# Antibody Fv mutants against the Symmachiella carbon storage regulator

The starting design was an antibody Fv that lay along the N-terminal strand of its target, the carbon storage regulator from Symmachiella. All structures and binding effects described here were computed rather than measured.

Target sequence: MLVLTREVGQKVMFNGDIAATVSVIGRDFCDVNISHRDGRPISNVTLRIGMSRQELAHGVWGHLVRLTAQEKAHFAFEIPEGVTFAREA

Starting design: VH: EVQLLESGGGLVQPGGSLRLSCAASGFTVRDYSMSWVRQAPGKGLEWVSTIIPNSNLTYDAESVKGRFTISRDNSKNTLYLQMNSLRAEDTAVYYCAKYDEVQIGDEIILYLAPWGQGTLVTVSS VL: QSALTQPRSVSGSPGQSVTISCTGTRSYFERSNDISWYQQHPGKAPKVIIYDVSRRPSGVPDRFSGSKSGNTASLTISGLQAEDEADYYCSALVNFKELFGGGTKVTVL

Backbone model:
Amino acid sequence: MLVLTREVGQKVMFNGDIAATVSVIGRDFCDVNISHRDGRPISNVTLRIGMSRQELAHGVWGHLVRLTAQEKAHFAFEIPEGVTFAREA
Amino acid sequence: EVQLLESGGGLVQPGGSLRLSCAASGFTVRDYSMSWVRQAPGKGLEWVSTIIPNSNLTYDAESVKGRFTISRDNSKNTLYLQMNSLRAEDTAVYYCAKYDEVQIGDEIILYLAPWGQGTLVTVSS
Amino acid sequence: QSALTQPRSVSGSPGQSVTISCTGTRSYFERSNDISWYQQHPGKAPKVIIYDVSRRPSGVPDRFSGSKSGNTASLTISGLQAEDEADYYCSALVNFKELFGGGTKVTVL
């Protein structure tokens, strides 16, 4: 499990190849771009406050817990055993 | 001061139902993860269920899934545990607990504090 | 049945140190710092004494320390006092599911 804050443009990498990048922070939602490390697109996922978790990549789930002051998004990621992760500033 | 007060425990027959309440003060239940944790007499702690802030997202232990439902009423600042189809092995002291949050850099660390005093549920014929 | 293994009991004399082990069987335990320790006196609710492997909440004496190496977390109580006689539970928070150890009774001789 990974619980952290992210700003627009910040990302979390999974298994060294899949990037979840915050693209938009709205009033009650965030858009997360899912891509390969080389930038090839996979999908876009919208996470909304009050909604259930959404699958971001195979077995990795995320949800938007809240939006903080300074326009940071508080995320929680559920990460299956065997999946590595790294964050980038 | 953050405080949690459980109520609604008692004696119930197998197959019966009971609703536990946990009145919170000093924080808003909508904004924090909260859990029920139980302890059978003379036994260890067993996690029961967790509810996530600002949502209806919940997680249940396999032993209670489909029988117990965690919920909250934000207008009363109260957490609930609806227990249905009760069994003898559900006999325990039931604690409610709040997740405290500590931000360290960009990470948010969660742990259970505070805990309520507990309420005893006895399932016996 | 616990996913986390603790000894049933440990004991020490006043002023000594005792160490309680907590061993996980899955690789997530090696990589995770979502590990806490809870103290419970008889008839009382549990109270957090260590979180994030080694951090103490405000009001917890510095004679309580925590560490982790590989699949094993440890709680050390130095300068053992009579009031430290209690049950101690480790926990790991895994994707919003709390995994408690079976508990360890600390006896002060």
């Amino acid at each position: 499990m990974l619980v952290l804050t992210r700003e627009v443009g910040q990302k979390v990498m999974f298994n060294g190849d899949i990037a979840a990048t915050v693209s938009v922070i709205g009033r009650d939602f965030c858009d997360v771009n899912i891509s390969h490390r080389d930038g090839r697109p996979i999908s876009n996922v919208t996470l909304r406050i009050g909604m259930s978790r959404q699958e971001l990549a195979h077995g990795v789930w995320g949800h938007l817990v809240r939006l903080t002051a300074q326009e940071k998004a508080h995320f929680a990621f559920e990460i299956p055993e065997g999946v590595t992760f790294a964050r980038e500033a | 001061e953050v405080q949690l007060l459980e109520s609604g425990g008692g004696l119930v027959q197998p197959g019966g139902s009971l609703r536990l309440s946990c009145a919170a003060s000093g924080f808003t239940v909508r904004d924090y993860s909260m859990s029920w944790v139980r302890q059978a007499p003379g036994k260890g702690l067993e996690w029961v269920s967790t509810i996530i802030p600002n949502s209806n997202l919940t997680y249940d232990a396999e032993s209670v899934k489909g029988r117990f439902t965690i919920s909250r009423d934000n207008s009363k600042n109260t957490l609930y545990l609806q227990m249905n189809s009760l069994r003898a092995e559900d006999t325990a002291v039931y604690y409610c607990a709040k997740y405290d949050e500590v931000q360290i850099g960009d990470e948010i660390i969660l742990y259970l504090a505070p805990w309520g005093q507990g309420t005893l549920v006895t399932v016996s014929s | 049945q616990s996913a986390l293994t603790q000894p049933r009991s440990v004991s020490g004399s006043p002023g000594q140190s005792v160490t309680i082990s907590c061993t996980g069987t899955r690789s997530y335990f090696e990589r995770s710092n979502d590990i806490s320790w809870y103290q419970q006196h008889p008839g009382k609710a549990p109270k957090v004494i260590i979180y994030d492997v080694s951090r103490r909440p405000s009001g917890v004496p510095d004679r309580f320390s925590g560490s982790k190496s590989g699949n094993t977390a440890s709680l050390t109580i130095s300068g053992l006092q009579a009031e430290d006689e209690a049950d101690y539970y480790c926990s790991a928070l895994v994707n919003f599911k709390e995994l408690f150890g079976g508990g360890t009774k600390v006896t002060v001789l």

Residues are numbered sequentially along each chain, not by a standard antibody scheme.

In CDR-H3, heavy-chain Asp106 and Ile108 made backbone-to-backbone hydrogen bonds with target Thr5 and Val3. Heavy-chain Glu101, Asp106 and Glu107 formed salt bridges with a group of target arginines, Arg6, Arg66 and Arg87. CDR-H2 rested against target Gly50, Arg53, His63 and Val65, while light-chain Leu93, Asn95 and Phe96 in CDR-L3 gathered around target Met1.

Each mutant was built on the current lead, the best design up to that point, and compared with it.

## 1. Heavy-chain D106T with light-chain Y28T and L93F

Our calculations indicated that heavy-chain D106T with light-chain Y28T and L93F strongly disfavored complex formation. The mutations were dropped.

Heavy-chain Asp106 had bonded to the backbone of target Thr5 and formed salt bridges with Arg6 and Arg87. Light-chain Tyr28 had only grazed target Glu81, and Leu93 had rested on target Met1. The mutant could not be placed reliably on the target. Threonine lacks the charge for those salt bridges and phenylalanine may have crowded Met1, but the effects of the three mutations could not be separated.

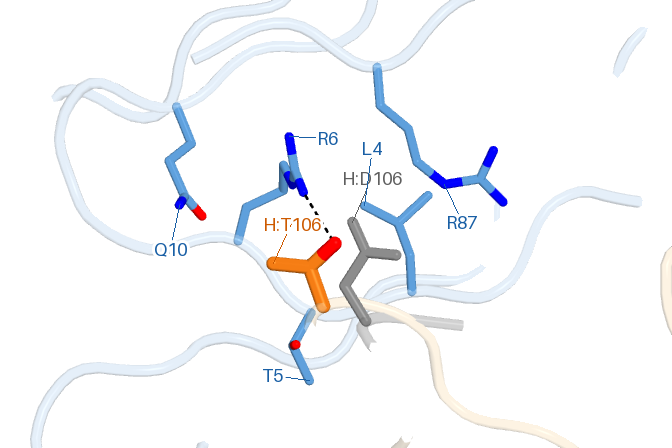
Heavy-chain D106T near target Thr5, Arg6 and Arg87, with the old side chain in gray, the new one in orange and target residues in blue. Dashes in these pictures mark polar contacts in a single prediction; the text counts only contacts that most of the models share.

## 2. Heavy-chain P53Q

Against the target, the heavy-chain P53Q form was predicted to perform on a par with the current lead, which was retained.

Gln53 lay against target Val65 in CDR-H2, as the proline had. Nearby, the backbone hydrogen bond from heavy-chain Asp31 to target Arg66 disappeared. The rigid proline ring was apparently not essential, and a flexible, polar side chain could be accommodated.

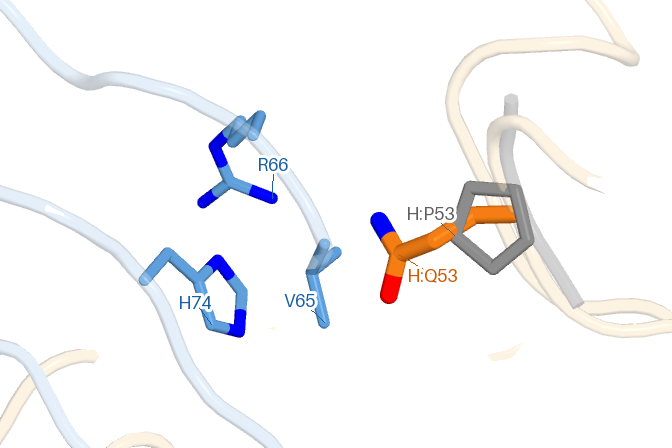
Heavy-chain P53Q with target Val65, Arg66 and His74.

## 3. Heavy-chain S55G

For the heavy-chain S55G variant, predicted affinity fell sharply relative to the current lead, so the serine stayed.

Ser55 in CDR-H2 had touched Gly50 in a target loop, whereas glycine made no lasting contact. Light-chain Asn95 also lost its hydrogen bond to the backbone of target Ile79. The penalty was large for so small a side chain. One possibility is that glycine loosened the turn that positions heavy-chain Asn54 for hydrogen bonding to the target.

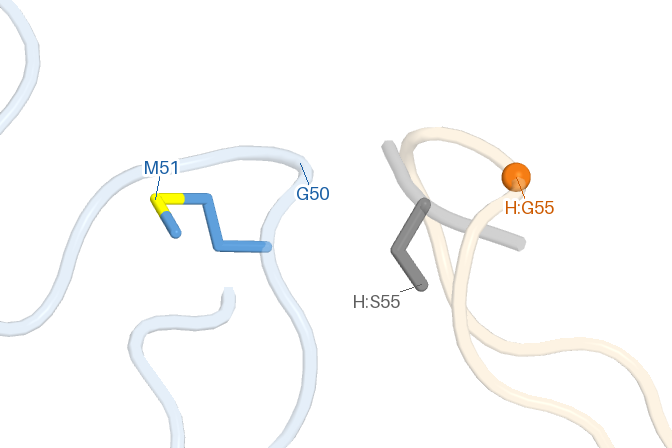
Heavy-chain S55G with target Gly50 and Met51.

## 4. Light-chain F96M

The light-chain F96M variant was computed to be a much weaker binder than the current lead and was discarded.

Phe96 in CDR-L3 had pressed against target Met1 and Ala76. With methionine there, modelling gave no dependable binding arrangement. Both side chains are hydrophobic, so the result suggested that this patch needed the broad, rigid face of a ring, which a flexible chain cannot supply.

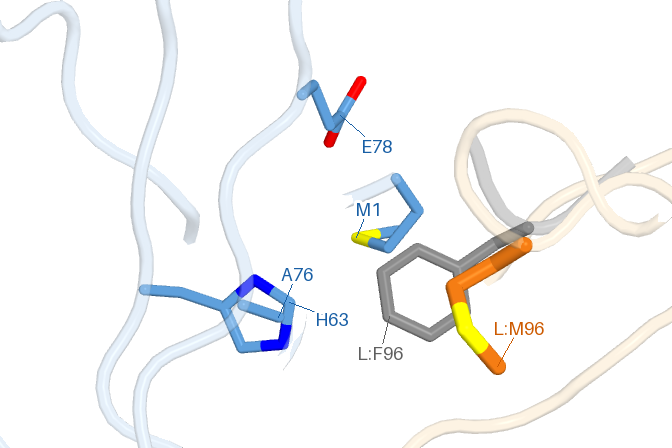
Light-chain F96M with target Met1, Ala76 and Glu78.

## 5. Heavy-chain I108S with light-chain R26Y and L93Y

With heavy-chain I108S and light-chain R26Y and L93Y, the modelled interface bound far worse. None of the three was kept.

Heavy-chain Ile108 had paired with the backbone of target Val3, its side chain covering Val3 and His74. Light-chain Arg26 had been at the fringe of target Glu81, and Leu93 against target Met1. The mutant's position on the target was uncertain. A small, polar serine would give up hydrophobic packing, although either tyrosine could also have contributed.

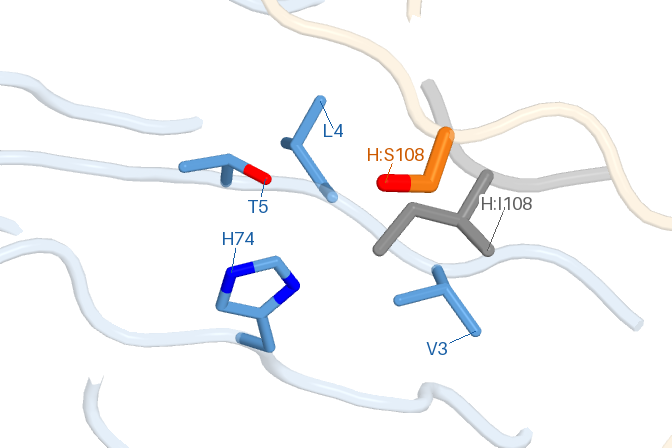
Heavy-chain I108S with target Val3, Leu4, Thr5 and His74.

## 6. Heavy-chain I108V

The prediction was that, should heavy-chain I108V be made, recognition of the target would deteriorate. The current lead was unchanged.

Val108 kept the backbone bond to target Val3 and still touched Val3 and His74. Heavy-chain Glu107 gained contact with target Leu4, while heavy-chain Pro53 lost contact with target Val65. Valine is branched like isoleucine but one carbon smaller, so it probably filled the same space less completely.

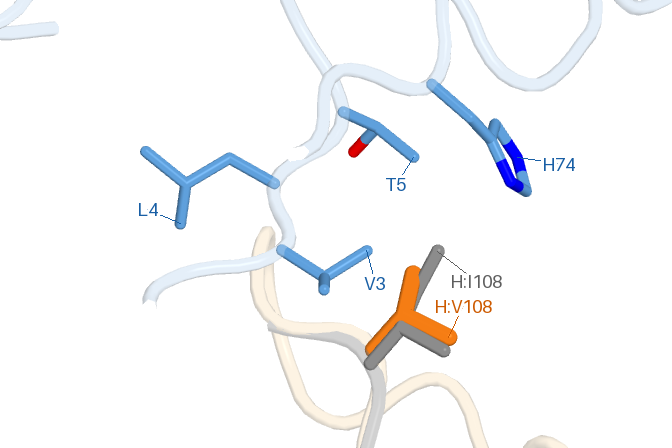
Heavy-chain I108V with target Val3, Leu4 and His74.

## 7. Heavy-chain L110I

Calculations indicated that heavy-chain L110I disfavored complex formation, and it was not carried forward.

Leu110 in CDR-H3 had brushed target Met1 and Val3, and isoleucine brushed only Met1. Such faint contacts did not readily explain the result. Moving the branch closer to the backbone may have affected the shape of the loop.

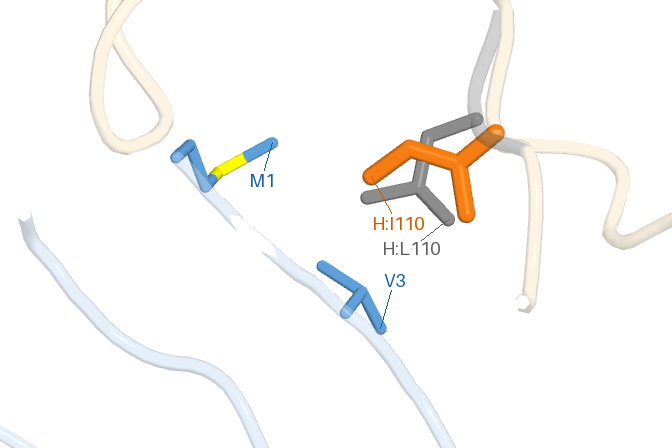
Heavy-chain L110I with target Met1 and Val3.

## 8. Heavy-chain I108M

The heavy-chain I108M form was predicted to perform worse against the target than the current lead, so isoleucine remained.

Met108 preserved the backbone bond and packing with target Val3 but no longer lay against His74. Light-chain Asn95 also lost its hydrogen bond and packing with target Met1. Together with the valine result, this suggested that hydrophobicity alone was not enough and that isoleucine's particular size and branching suited the site.

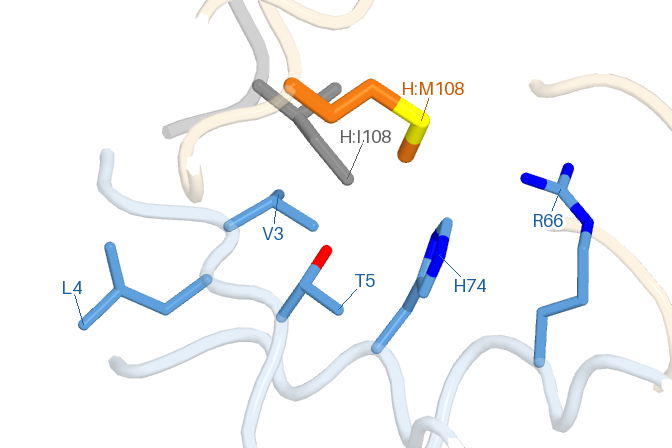
Heavy-chain I108M with target Val3, Arg66 and His74.

## 9. Heavy-chain D106G

For the heavy-chain D106G variant, computed affinity dropped far below that of the current lead, and the mutation was set aside.

No well-defined complex emerged. Glycine removed the carboxylate that had engaged target Arg6 and Arg87, and it may also have loosened the backbone that paired with Thr5. Unlike mutant 1, this one isolated position 106, and it supported the aspartate's role as an anchor.

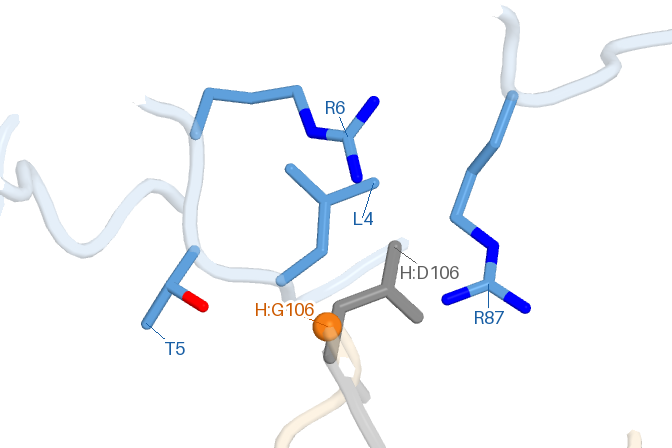
Heavy-chain D106G with target Thr5, Arg6 and Arg87.

## 10. Heavy-chain P53F

The heavy-chain P53F variant was predicted to be a far weaker binder than the current lead and went no further.

Proline had sat against target Val65, but the phenylalanine mutant had no trustworthy placement. Since glutamine had been tolerated, loss of proline was an unlikely explanation. More probably, there was too little room for a bulky, rigid ring.

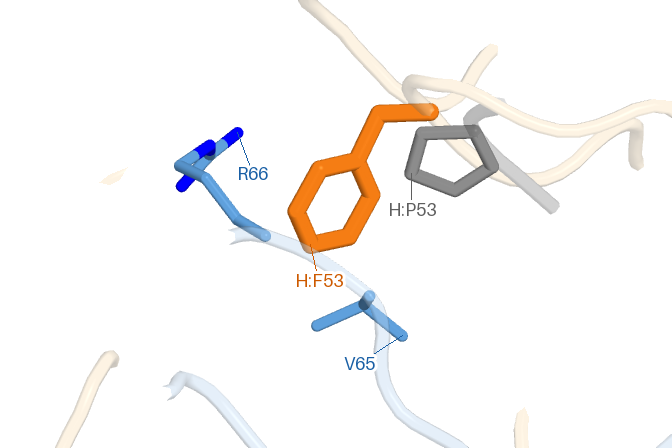
Heavy-chain P53F with target Val65 and Arg66.

## 11. Heavy-chain E107R

For the heavy-chain E107R variant, the modelled interface bound about as well as before. The current lead stayed in place.

Glu107 in CDR-H3 had both lain against target Arg87 and formed a salt bridge with it. Arginine kept the packing but brought a positive charge close to another. That charge reversal made so little difference suggested that the salt bridge contributed little, and that contact through the side chain's carbon atoms mattered more.

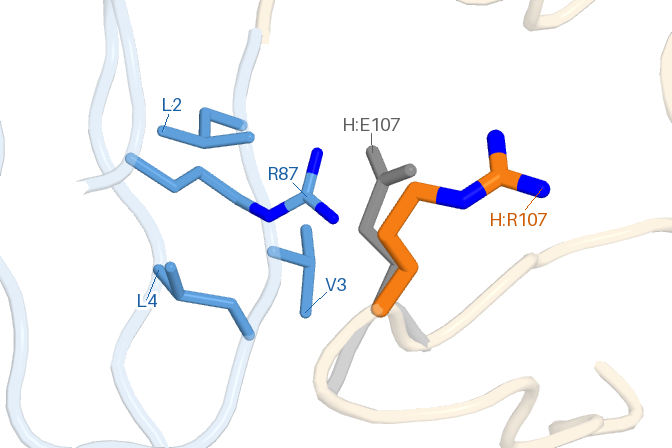
Heavy-chain E107R with target Leu2, Leu4 and Arg87.

## 12. Light-chain D34Y

Recognition of the target was expected to improve should light-chain D34Y be made. This mutant became the current lead.

Asp34 in CDR-L1 had scarcely reached target Met1. Tyrosine packed against Met1 and Val3 and formed a hydrogen bond to the Val3 backbone. It probably suited this spot because its ring could cover hydrophobic side chains while its hydroxyl satisfied a polar group on the strand.

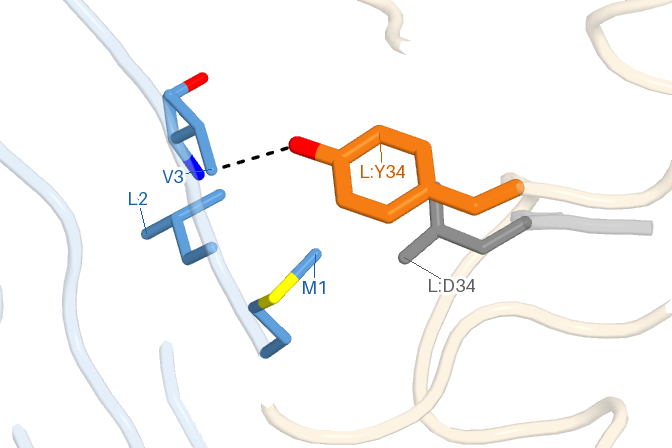
Light-chain D34Y with target Met1, Leu2 and Val3.

## 13. Heavy-chain E107M

Our calculations indicated that heavy-chain E107M favored complex formation. It joined light-chain D34Y in the current lead.

Methionine gave up the salt bridge to target Arg87 and instead lay against both Arg87 and Leu2. Heavy-chain Ile108 gained contact with target Leu4, and light-chain Ser27 regained a hydrogen bond to target Glu81. Heavy-chain Ser55 lost contact with target Gly50, so that contact seemed dispensable in itself. As the arginine mutant had suggested, position 107 did not need a negative charge, and the gain plausibly came from added hydrophobic packing.

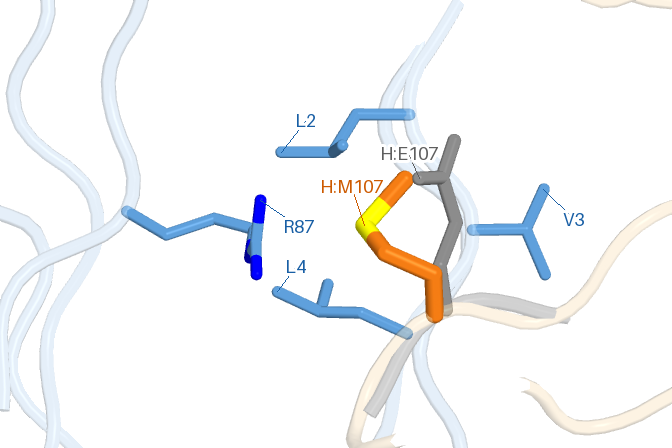
Heavy-chain E107M with target Leu2, Leu4 and Arg87.

## 14. Heavy-chain I108E

Against the target, the heavy-chain I108E form was computed to perform far worse than the current lead. It was not adopted.

Glu108 kept the backbone bond and packing with target Val3, and it added a salt bridge to Arg66 and a hydrogen bond to His74. However, the packing against Leu4 and His74 was lost, as was the hydrogen bond from heavy-chain Gln103 to target Thr5. The new polar contacts probably could not repay the lost packing and the cost of stripping water from a charged group.

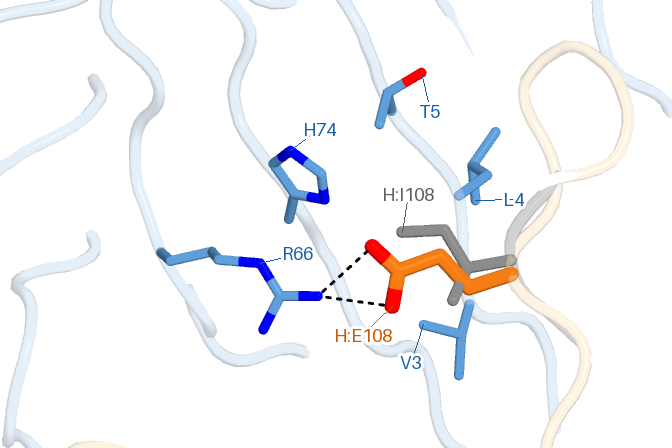
Heavy-chain I108E with target Val3, Leu4, Arg66 and His74.

## 15. Heavy-chain R30Y and P53A with light-chain S32N

For the variant combining heavy-chain R30Y and P53A with light-chain S32N, predicted affinity rose. All three mutations entered the current lead.

Heavy-chain Tyr30 in CDR-H1 skimmed target Gly50, where arginine had made no consistent contact. Heavy-chain Ala53 exchanged proline's packing on target Val65 for light touches on His63, Val65 and Arg66. Light-chain position 32 had no stable target contact before or after. These contacts did not account for the gain, and no single mutation could be credited.

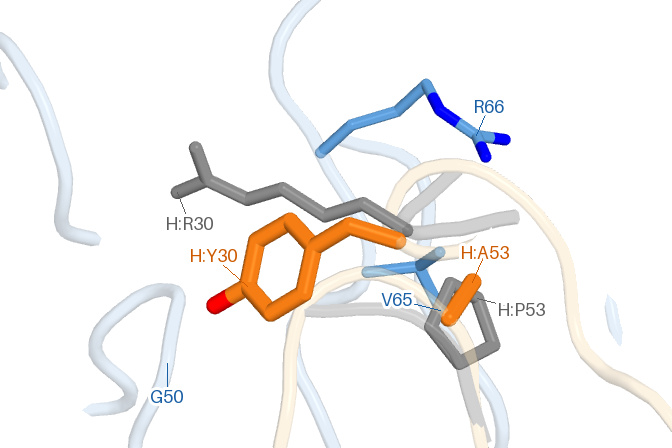
Heavy-chain P53A and R30Y with target Gly50, Val65 and Arg66.

## 16. Light-chain F96I

The light-chain F96I variant was predicted to be a much weaker binder than the current lead, so phenylalanine was kept.

Phe96 had covered target Met1, Ala76 and Glu78, whereas isoleucine only grazed Met1 and Glu78. Light-chain Tyr34 and Leu93 also lost their packing on target Val3 and Met1, respectively. Gains elsewhere, including a backbone-to-backbone bond between light-chain Asn95 and target Met1, did not compensate. As with methionine, an aliphatic side chain seemed unable to replace the ring, which may also have supported its neighbors.

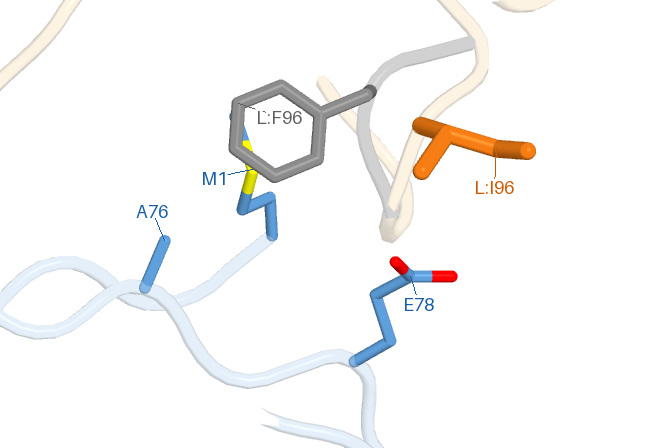
Light-chain F96I with target Met1, Ala76 and Glu78.

## Final design

The best design was mutant 15, carrying heavy-chain R30Y, P53A and E107M and light-chain S32N and D34Y. It was predicted to bind far better than the starting design, with a confidently modelled interface.

Final sequence: VH: EVQLLESGGGLVQPGGSLRLSCAASGFTVYDYSMSWVRQAPGKGLEWVSTIIANSNLTYDAESVKGRFTISRDNSKNTLYLQMNSLRAEDTAVYYCAKYDEVQIGDMIILYLAPWGQGTLVTVSS VL: QSALTQPRSVSGSPGQSVTISCTGTRSYFERNNYISWYQQHPGKAPKVIIYDVSRRPSGVPDRFSGSKSGNTASLTISGLQAEDEADYYCSALVNFKELFGGGTKVTVL

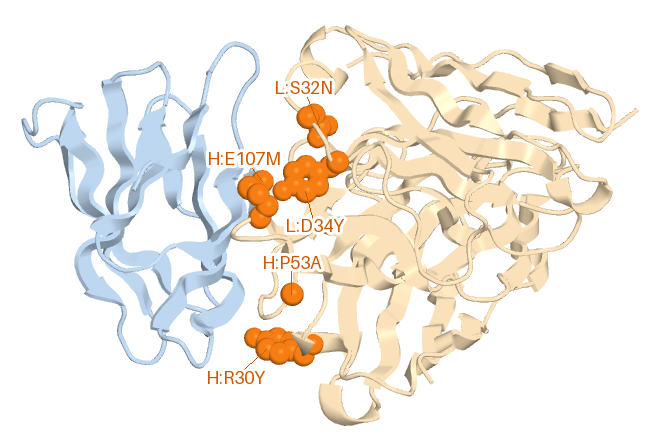
The final complex, with the target in pale blue, the binder in pale orange and side chains that differ from the start as orange spheres.

## What this target wants from a binder

The predictions favored a binder that paired its backbone with the target's N-terminal strand and covered the hydrophobic side chains along it. In the heavy chain, that meant Asp106 facing target Arg6 and Arg87, a flexible hydrophobic residue such as Met107 against Leu2 and Arg87, and Ile108 over Val3, Leu4 and His74. In the light chain, they favored aromatic rings around target Met1: Tyr34 reaching Val3, and Phe96 spanning Ala76 and Glu78.

Polar contacts from heavy-chain Asn54, Tyr59, Glu101 and Gln103 and light-chain Asn95 were present in both the starting and final models, though those residues were never varied.

In the heavy chain, the predictions argued against a bulky ring at 53, glycine at 55 or 106, isoleucine at 110, and smaller, unbranched or charged replacements at 108. In the light chain, they argued against aliphatic replacements for Phe96. Apart from the Asp106 anchor, they tended to favor well-fitted packing over additional salt bridges.